Swapping residues in a minibinder against universal stress protein MT1672

The target was universal stress protein/MT1672 from Jeotgalicoccus.

Target sequence: MYKSIFIATDASKNALRAVKEVIHLNCTDIHVTLVYVKDARATRDSILHDEESISHKEKVLNALQESIDFLEDNDIRYEVKLLHGEVHEVLIEKMNNGNYDVAIIGRTGKSILKDLMIGSVSKKMIKAANIPVLVVN

Starting binder sequence: SEEEYEKIIEEFENAKAPDGSVQIYLNDKGGVVVALDAESLSSKLVKELLQIAVQIHRAVKNGDSTVEELLERAEKIIEKYEEEASQ

The two are predicted to dock like this:
């Protein structure tokens, strides 16, 4: 039986912790979908600068590089989805309608000062999920 | 709503470690939540918890009467972890 894994990633956060938990799954046929959502507010700010289209994609890909390297180093099949909109709404819609077996999300941010912000998105995903959710600290 | 989530969480909080390192519960959409501190847990335990969470989810979706039995198995897995961690 093959497993389709949804992983919500925040370029400013430790998506790597969530990705690393994939190796704990007993699976020979894991397929990971990494989903990054560009916040609507960040999009407004970036539109004021010419560098948005290339610089932001490069920044996101650089932030995801460690996660991608980990998946490749462990021979885990994956794809990356770069979306935009209201972060929790886009994540919830993709998670619940994508025919995934499990969602993996991070619980805490980069520092203790940002735990409250991360809790908001993760809390909304936990409440709305219609598939199993693994919440990693 | 948050009130609905809190009621669901309270109903299933029996499946958690006293030190808060692991918790498994149902939300009001039939989703199974496994919250864990990955730094303090063995990879074997994480795998067992996730496998049982998938089984519970499928049982809920199918209206299968085994959901309670699967929840009891999750509690036993957590208790086994607590016993191993305390030694």
């Amino acid at each position: 039986m093959y497993k389709s894994i949804f992983i919500a990633t925040d370029a400013s956060k430790n998506a790597l912790r969530a990705v690393k938990e994939v190796i704990h799954l007993n699976c020979t046929d894991i397929h990971v979908t990494l989903v990054y959502v560009k916040d609507a507010r960040a999009t407004r700010d970036s539109i004021l600068h010419d560098e948005e289209s290339i610089s932001h994609k490069e920044k996101v890909l650089n932030a995801l590089q460690e996660s991608i390297d980990f998946l490749e180093d462990n021979d885990i099949r994956y794809e990356v989805k770069l979306l935009h909109g209201e972060v929790h709404e886009v994540l919830i819609e993709k998670m619940n309608n994508g025919n995934y077996d499990v969602a993996i999300i991070g619980r805490t941010g980069k520092s203790i000062l940002k735990d409250l912000m991360i809790g908001s998105v993760s809390k909304k995903m936990i409440k709305a999920a219609n598939i199993p959710v693994l919440v990693v600290n | 709503s948050e009130e609905e989530y809190e009621k669901i969480i309270e109903e299933f909080e029996n499946a958690k470690a006293p030190d808060g390192s692991v918790q498994i519960y149902l939300n009001d959409k039939g989703g199974v939540v496994v919250a864990l501190d990955a730094e303090s847990l063995s990879s074997k335990l994480v795998k067992e918890l996730l496998q049982i969470a998938v089984q519970i989810h499928r049982a809920v979706k199918n209206g299968d009467s085994t959901v309670e039995e699967l929840l009891e198995r999750a509690e036993k897995i957590i208790e086994k972890y607590e016993e191993e961690a305390s030694q």

All structures and effects on binding here were computed predictions, and none was measured.

The first step was G31N+V34I+A38N+L50E, under which predicted binding was worse. Binder Leu50 had rested against target Leu25 and Leu134, while binder Val34 paired its backbone with target Val133 and Val135. The variant could not be placed reliably. A charged glutamate in a greasy patch was a plausible cause, though the swaps were not tested separately.

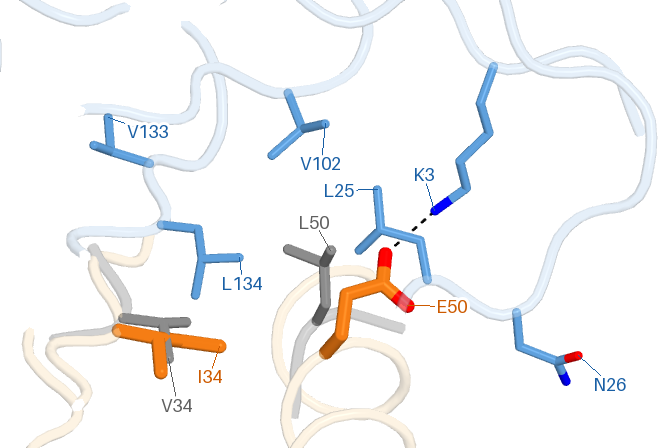
L50E and V34I near target Leu25, Val133 and Leu134, with old side chains gray, new ones orange and target residues blue. Throughout, dashed lines are the polar contacts of just the one model drawn; the text follows the consensus of the predictions, so the two can differ.

Due to K29G+D37T, again made on the starting design, the modelled interaction was undermined. Binder Lys29 had leaned on target Ala128, and binder Asp37 had grazed target Asn137. No dependable complex emerged. Glycine may have removed useful packing and loosened the loop.

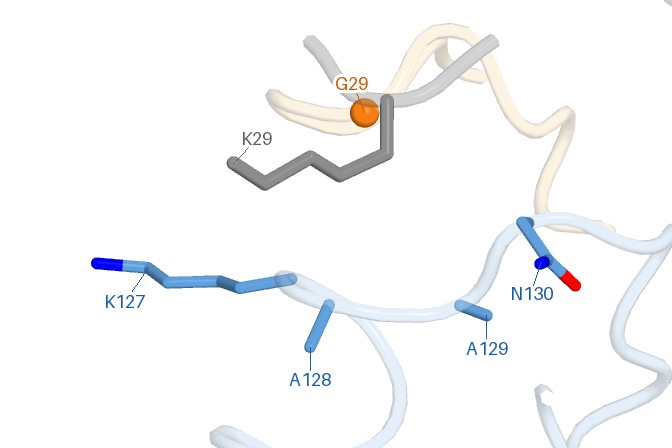
K29G beside target Lys127, Ala128, Ala129 and Asn130.

In this model, K29N+I52V appeared to leave the binder far better at binding the target. Binder Asn29 kept the packing on target Ala128 and added a hydrogen bond to its backbone, a job that suits a short amide. Binder position 52 had no steady contact before or after, and binder Tyr25 lost its packing on target Ile126. The new bond offered a likely explanation, although neither swap was isolated. This variant became the running best.

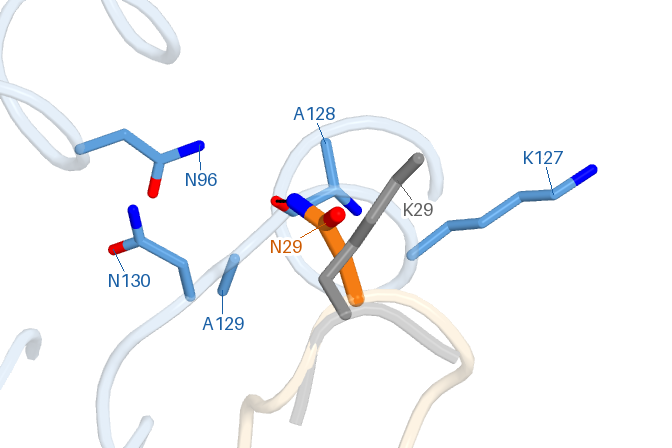
K29N beside target Ala128, Ala129 and Asn130.

The N29Y+G31S+L36H+S43Q variant's predicted affinity decreased sharply, and its position on the target was uncertain. It gave up the binder's Asn29 amide and its Ser43 hydroxyl, at a position that had hydrogen-bonded to target His24. Polar histidine also replaced binder Leu36, perhaps a poor match for the neighbouring target Leu134.

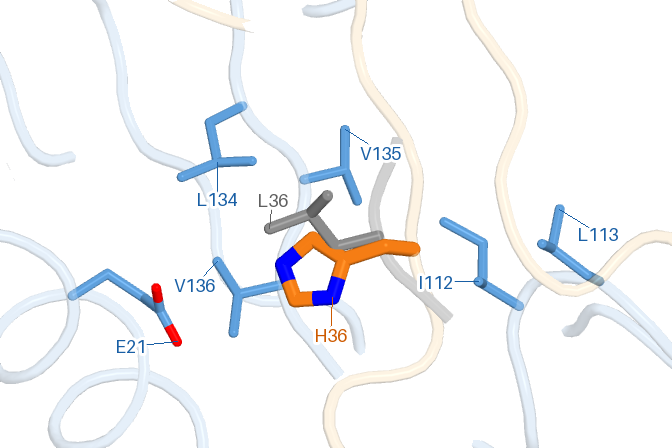
L36H near target Glu21, Leu134, Val135 and Val136.

As for V34I+L36F+E39Q+V46G, computed binding suffered badly, with no trustworthy arrangement to inspect. Binder Val34 and Leu36 had both paired with the target's backbone and pressed on its Leu134. Larger side chains may have crowded that pairing, while glycine at binder position 46 removed a side chain from target His24 and could have weakened the binder's helix.

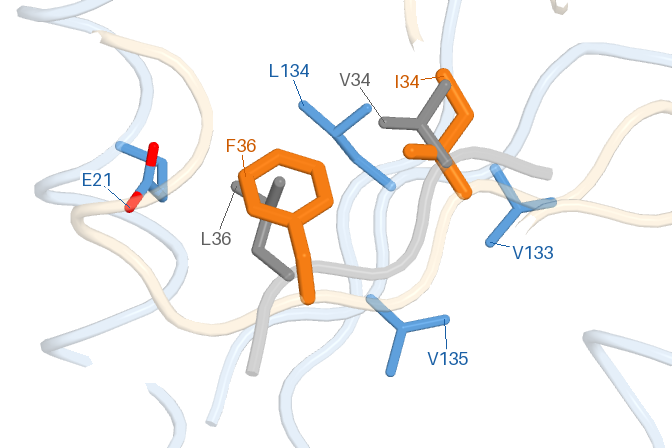
L36F and V34I near target Val133, Leu134 and Val135.

The L36V+S43H+L50V+V54Y variant's engagement with the target likely intensified, according to the prediction. On the binder's second helix, Val54 had hardly reached the target, whereas Tyr54 lay against target Met1, Tyr2 and Asp101. Binder His43 hydrogen-bonded to target Glu21 in place of serine's bond to target His24, against which it still packed. Binder Val50 kept leucine's partners and added target Val102. Binder Val36 lost its packing on target Leu134 but retained its backbone bonds. Broader coverage by the helix may explain the gain, and all these swaps entered the running best.

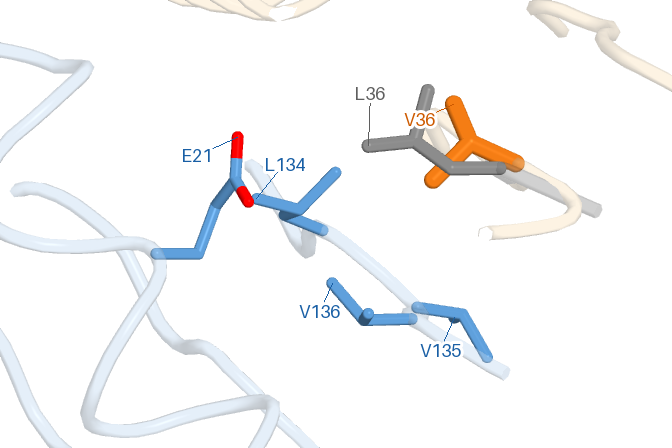
L36V near target Glu21, Leu134, Val135 and Val136.

Under N27R+V32L+V36A+V46I, predicted binding was far worse, and the binder found no convincing seat. Binder Asn27 had hydrogen-bonded to the backbone of target Ile126 and Ala129, a geometry that long arginine probably could not copy. Binder Val32 and Val36 belonged to the paired strand, and their replacements favor strand structure less than valine does.

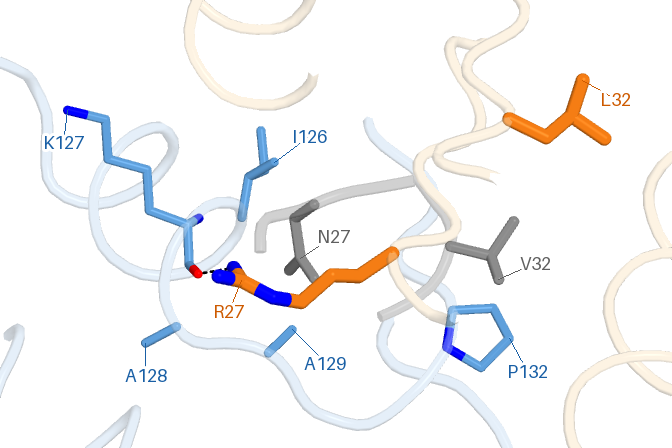
N27R and V32L near target Ile126, Ala129 and Pro132.

Due to N29Y+V36H, the computed interaction was severely undermined. Binder Tyr29 spread over target Ala128, Ala129 and Asn130 but lacked asparagine's hydrogen bond. Binder His36 bonded to target Asn137 yet lost the backbone pairing with target Val135 and Asn137, and binder Gly31 let go of target Ala129. The added contacts apparently could not repay the lost bonds to the target's backbone.

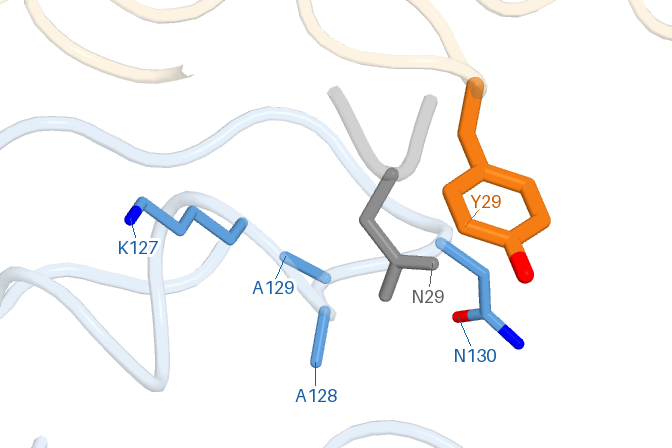
N29Y beside target Ala128, Ala129 and Asn130, with the old binder laid onto the new pose.

In this model, N29E+H43T+Y54R+H57F appeared to leave the binder much worse at binding. The step replaced the binder residues that bonded to target Ala128 and Glu21, the ring covering target Met1 and Tyr2, and the histidine on target Pro132. Without a credible complex, these possible costs could not be told apart.

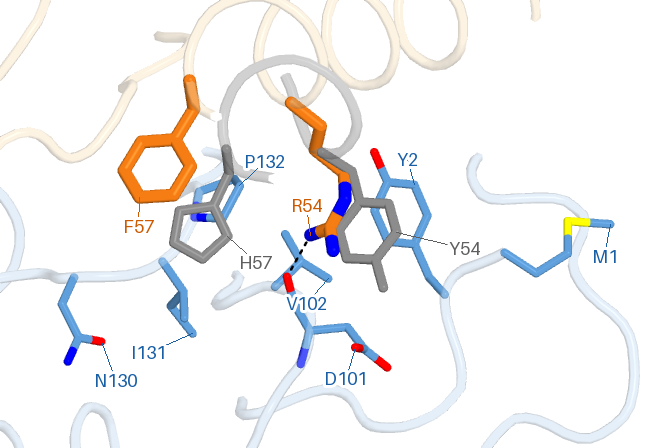
Y54R and H57F near target Met1, Tyr2, Asp101 and Pro132.

The V33I+A38P+V46I+Q55E variant's predicted affinity increased. Binder Ile33 kept valine's contact with target Ile126 and also reached target Val133, adding hydrophobic surface while preserving the branched shape that strands favor. Binder Pro38 settled on target Val136, which alanine had only brushed. Binder Ile46 stayed on target Leu134 but left target Glu21, and binder position 55 made no lasting contact either way. Snugger packing around the strand perhaps helped, and the whole set was carried forward as the running best.

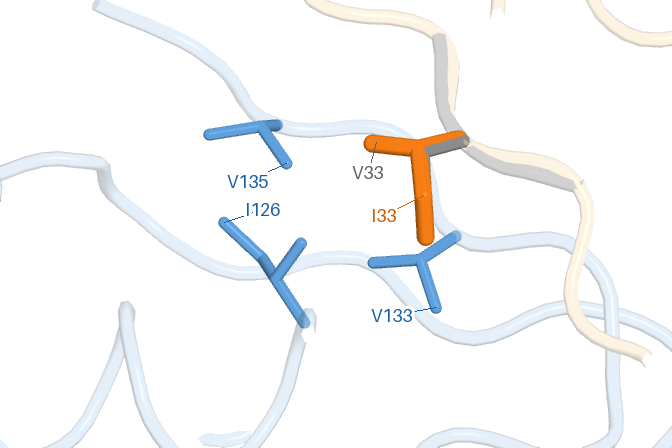
V33I near target Ile126, Val133 and Val135.

With G31A+V32K+I33R+Q51Y, expected binding suffered heavily, and no reliable placement was found. Binder Val32 and Ile33 had run along target Val133, so neighbouring positive charges probably suited this hydrophobic stretch poorly. Alanine may also have strained the binder's loop where Gly31 had bonded to target Ala129.

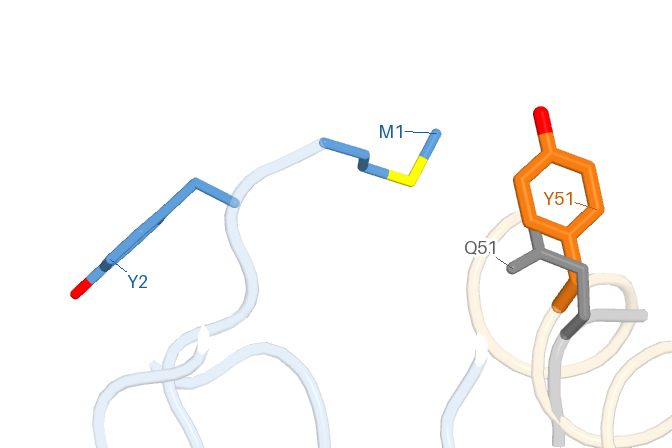
Q51Y near target Met1 and Tyr2.

The G31L+I33L+K47Y+Q51Y variant's modelled engagement likely faded a great deal. Binder Tyr47 added target His24 to lysine's contact with target Leu25, and binder Tyr51 engaged target Tyr2, which glutamine had merely skimmed. However, the binder shifted. Its Leu33 now paired with target Val133 and Val135, while its positions 31 and 32 lost their backbone bonds to target Ala129 and Val133. This suggested a strand slipping out of register.

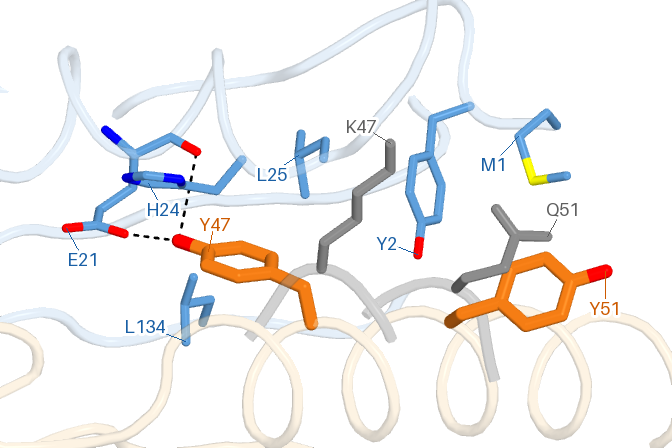
K47Y and Q51Y near target Tyr2, His24 and Leu25.

Under Y25F+I33N+H43N+V50A, computed binding was far worse, leaving the complex unresolved. Polar asparagine replaced binder Ile33 against target Ile126 and Val133. Alanine shortened binder Val50, which had nestled among target Tyr2, Leu25, Val102 and Leu134. Either could have cost hydrophobic packing.

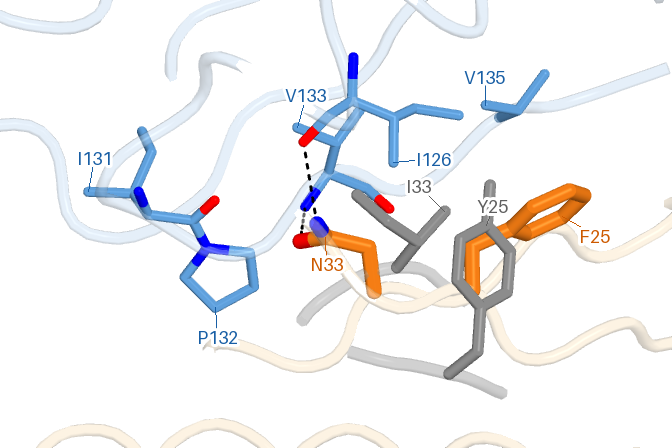
I33N and Y25F near target Ile126, Val133 and Val135.

Due to I33L+E39I+K47M+Y54N, the predicted interaction was greatly undermined, and the new contacts were too uncertain to read. Asparagine probably could not span target Met1, Tyr2 and Asp101 as binder Tyr54 had. Leucine, though as greasy as binder Ile33, branches differently and may have fitted the strand less well.

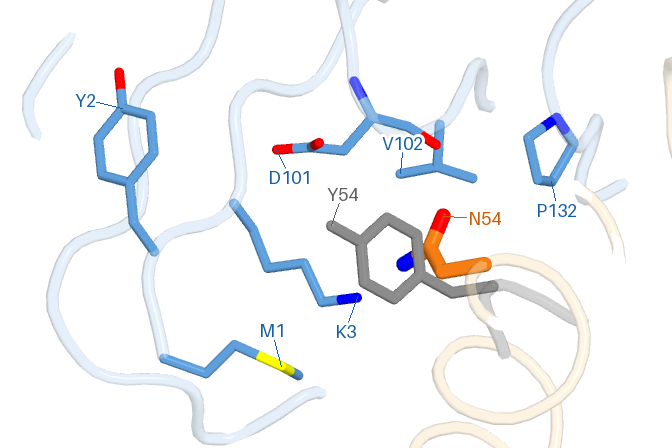
Y54N near target Met1, Tyr2 and Asp101.

In this model, N29H+A35Y+K47Y+V50F appeared to leave the binder worse at binding. Binder Tyr35 gained a hydrogen bond to target Arg107, binder Phe50 extended to target Pro132 and Val133, and binder Tyr47 stayed on target Leu25. Meanwhile, binder His29 lacked the hydrogen bond to target Ala128, and binder Tyr54 traded target Asp101 for Val102. The missing bond may have mattered, but the otherwise richer contacts did not explain the decline.

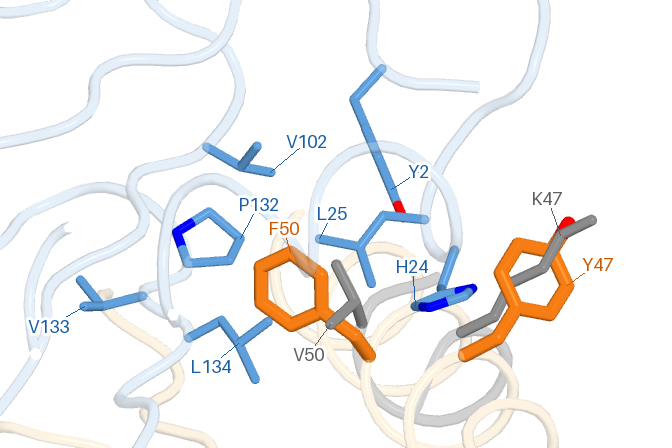
V50F and K47Y near target Tyr2, Leu25, Val102 and Leu134.

The N27Y+N29A+K47Q+Q51L variant's computed affinity decreased steeply, with no well-defined complex. Binder Asn27 and Asn29 had gripped the backbone of target Ile126, Ala128 and Ala129, so removing their amides plausibly unfastened the loop. Binder Lys47, which had lain on target Leu25, was replaced as well.

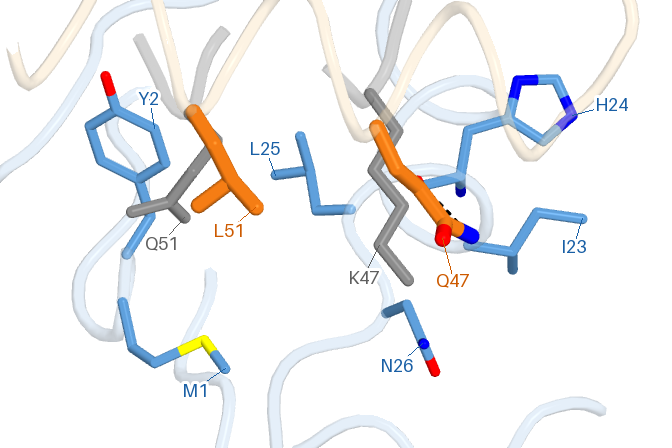
K47Q and Q51L near target Met1, Tyr2, His24 and Leu25.

The best design overall combined K29N+I52V, L36V+S43H+L50V+V54Y and V33I+A38P+V46I+Q55E, and was predicted to bind far better than the start.

Final binder sequence: SEEEYEKIIEEFENAKAPDGSVQIYLNDNGGVIVAVDPESLSHKLIKELVQVAYEIHRAVKNGDSTVEELLERAEKIIEKYEEEASQ

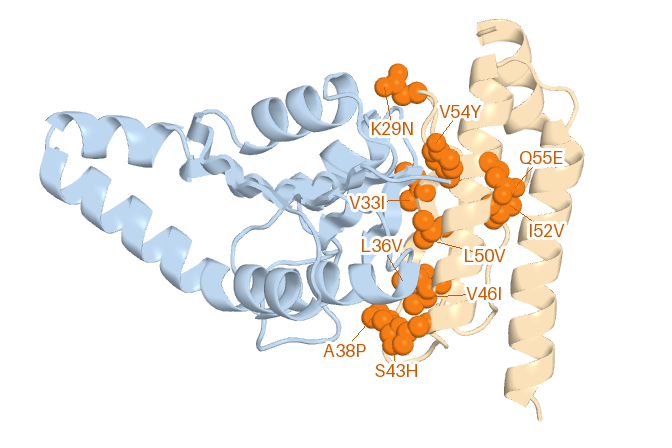
The final complex, with the target pale blue, the binder pale orange and side chains that differ from the start as orange spheres.

Because the swaps came in groups, preferences at single positions remained inferences. The predictions favored a binder strand whose Val32, Val34 and Val36 paired with the backbone of target Val133, Val135 and Asn137, with binder Ile33 and Pro38 supplying compact hydrophobic packing. In the binder's preceding loop, they favored short amides at Asn27 and Asn29 and no side chain at Gly31, all bonding to the target's backbone between Ile126 and Ala129.

On the binder's helix, they favored a hydrogen-bonding His43 near target Glu21, modest aliphatic side chains at Ile46 and Val50 over target Leu134, and an aromatic Tyr54 against target Met1 and Tyr2. They disfavored sets of swaps that replaced the binder's loop asparagines or Gly31, put charges or polar groups into the hydrophobic patches, or placed rings at binder position 36. Extra side-chain contact was not favored when hydrogen bonds to the target's backbone were lost along with it.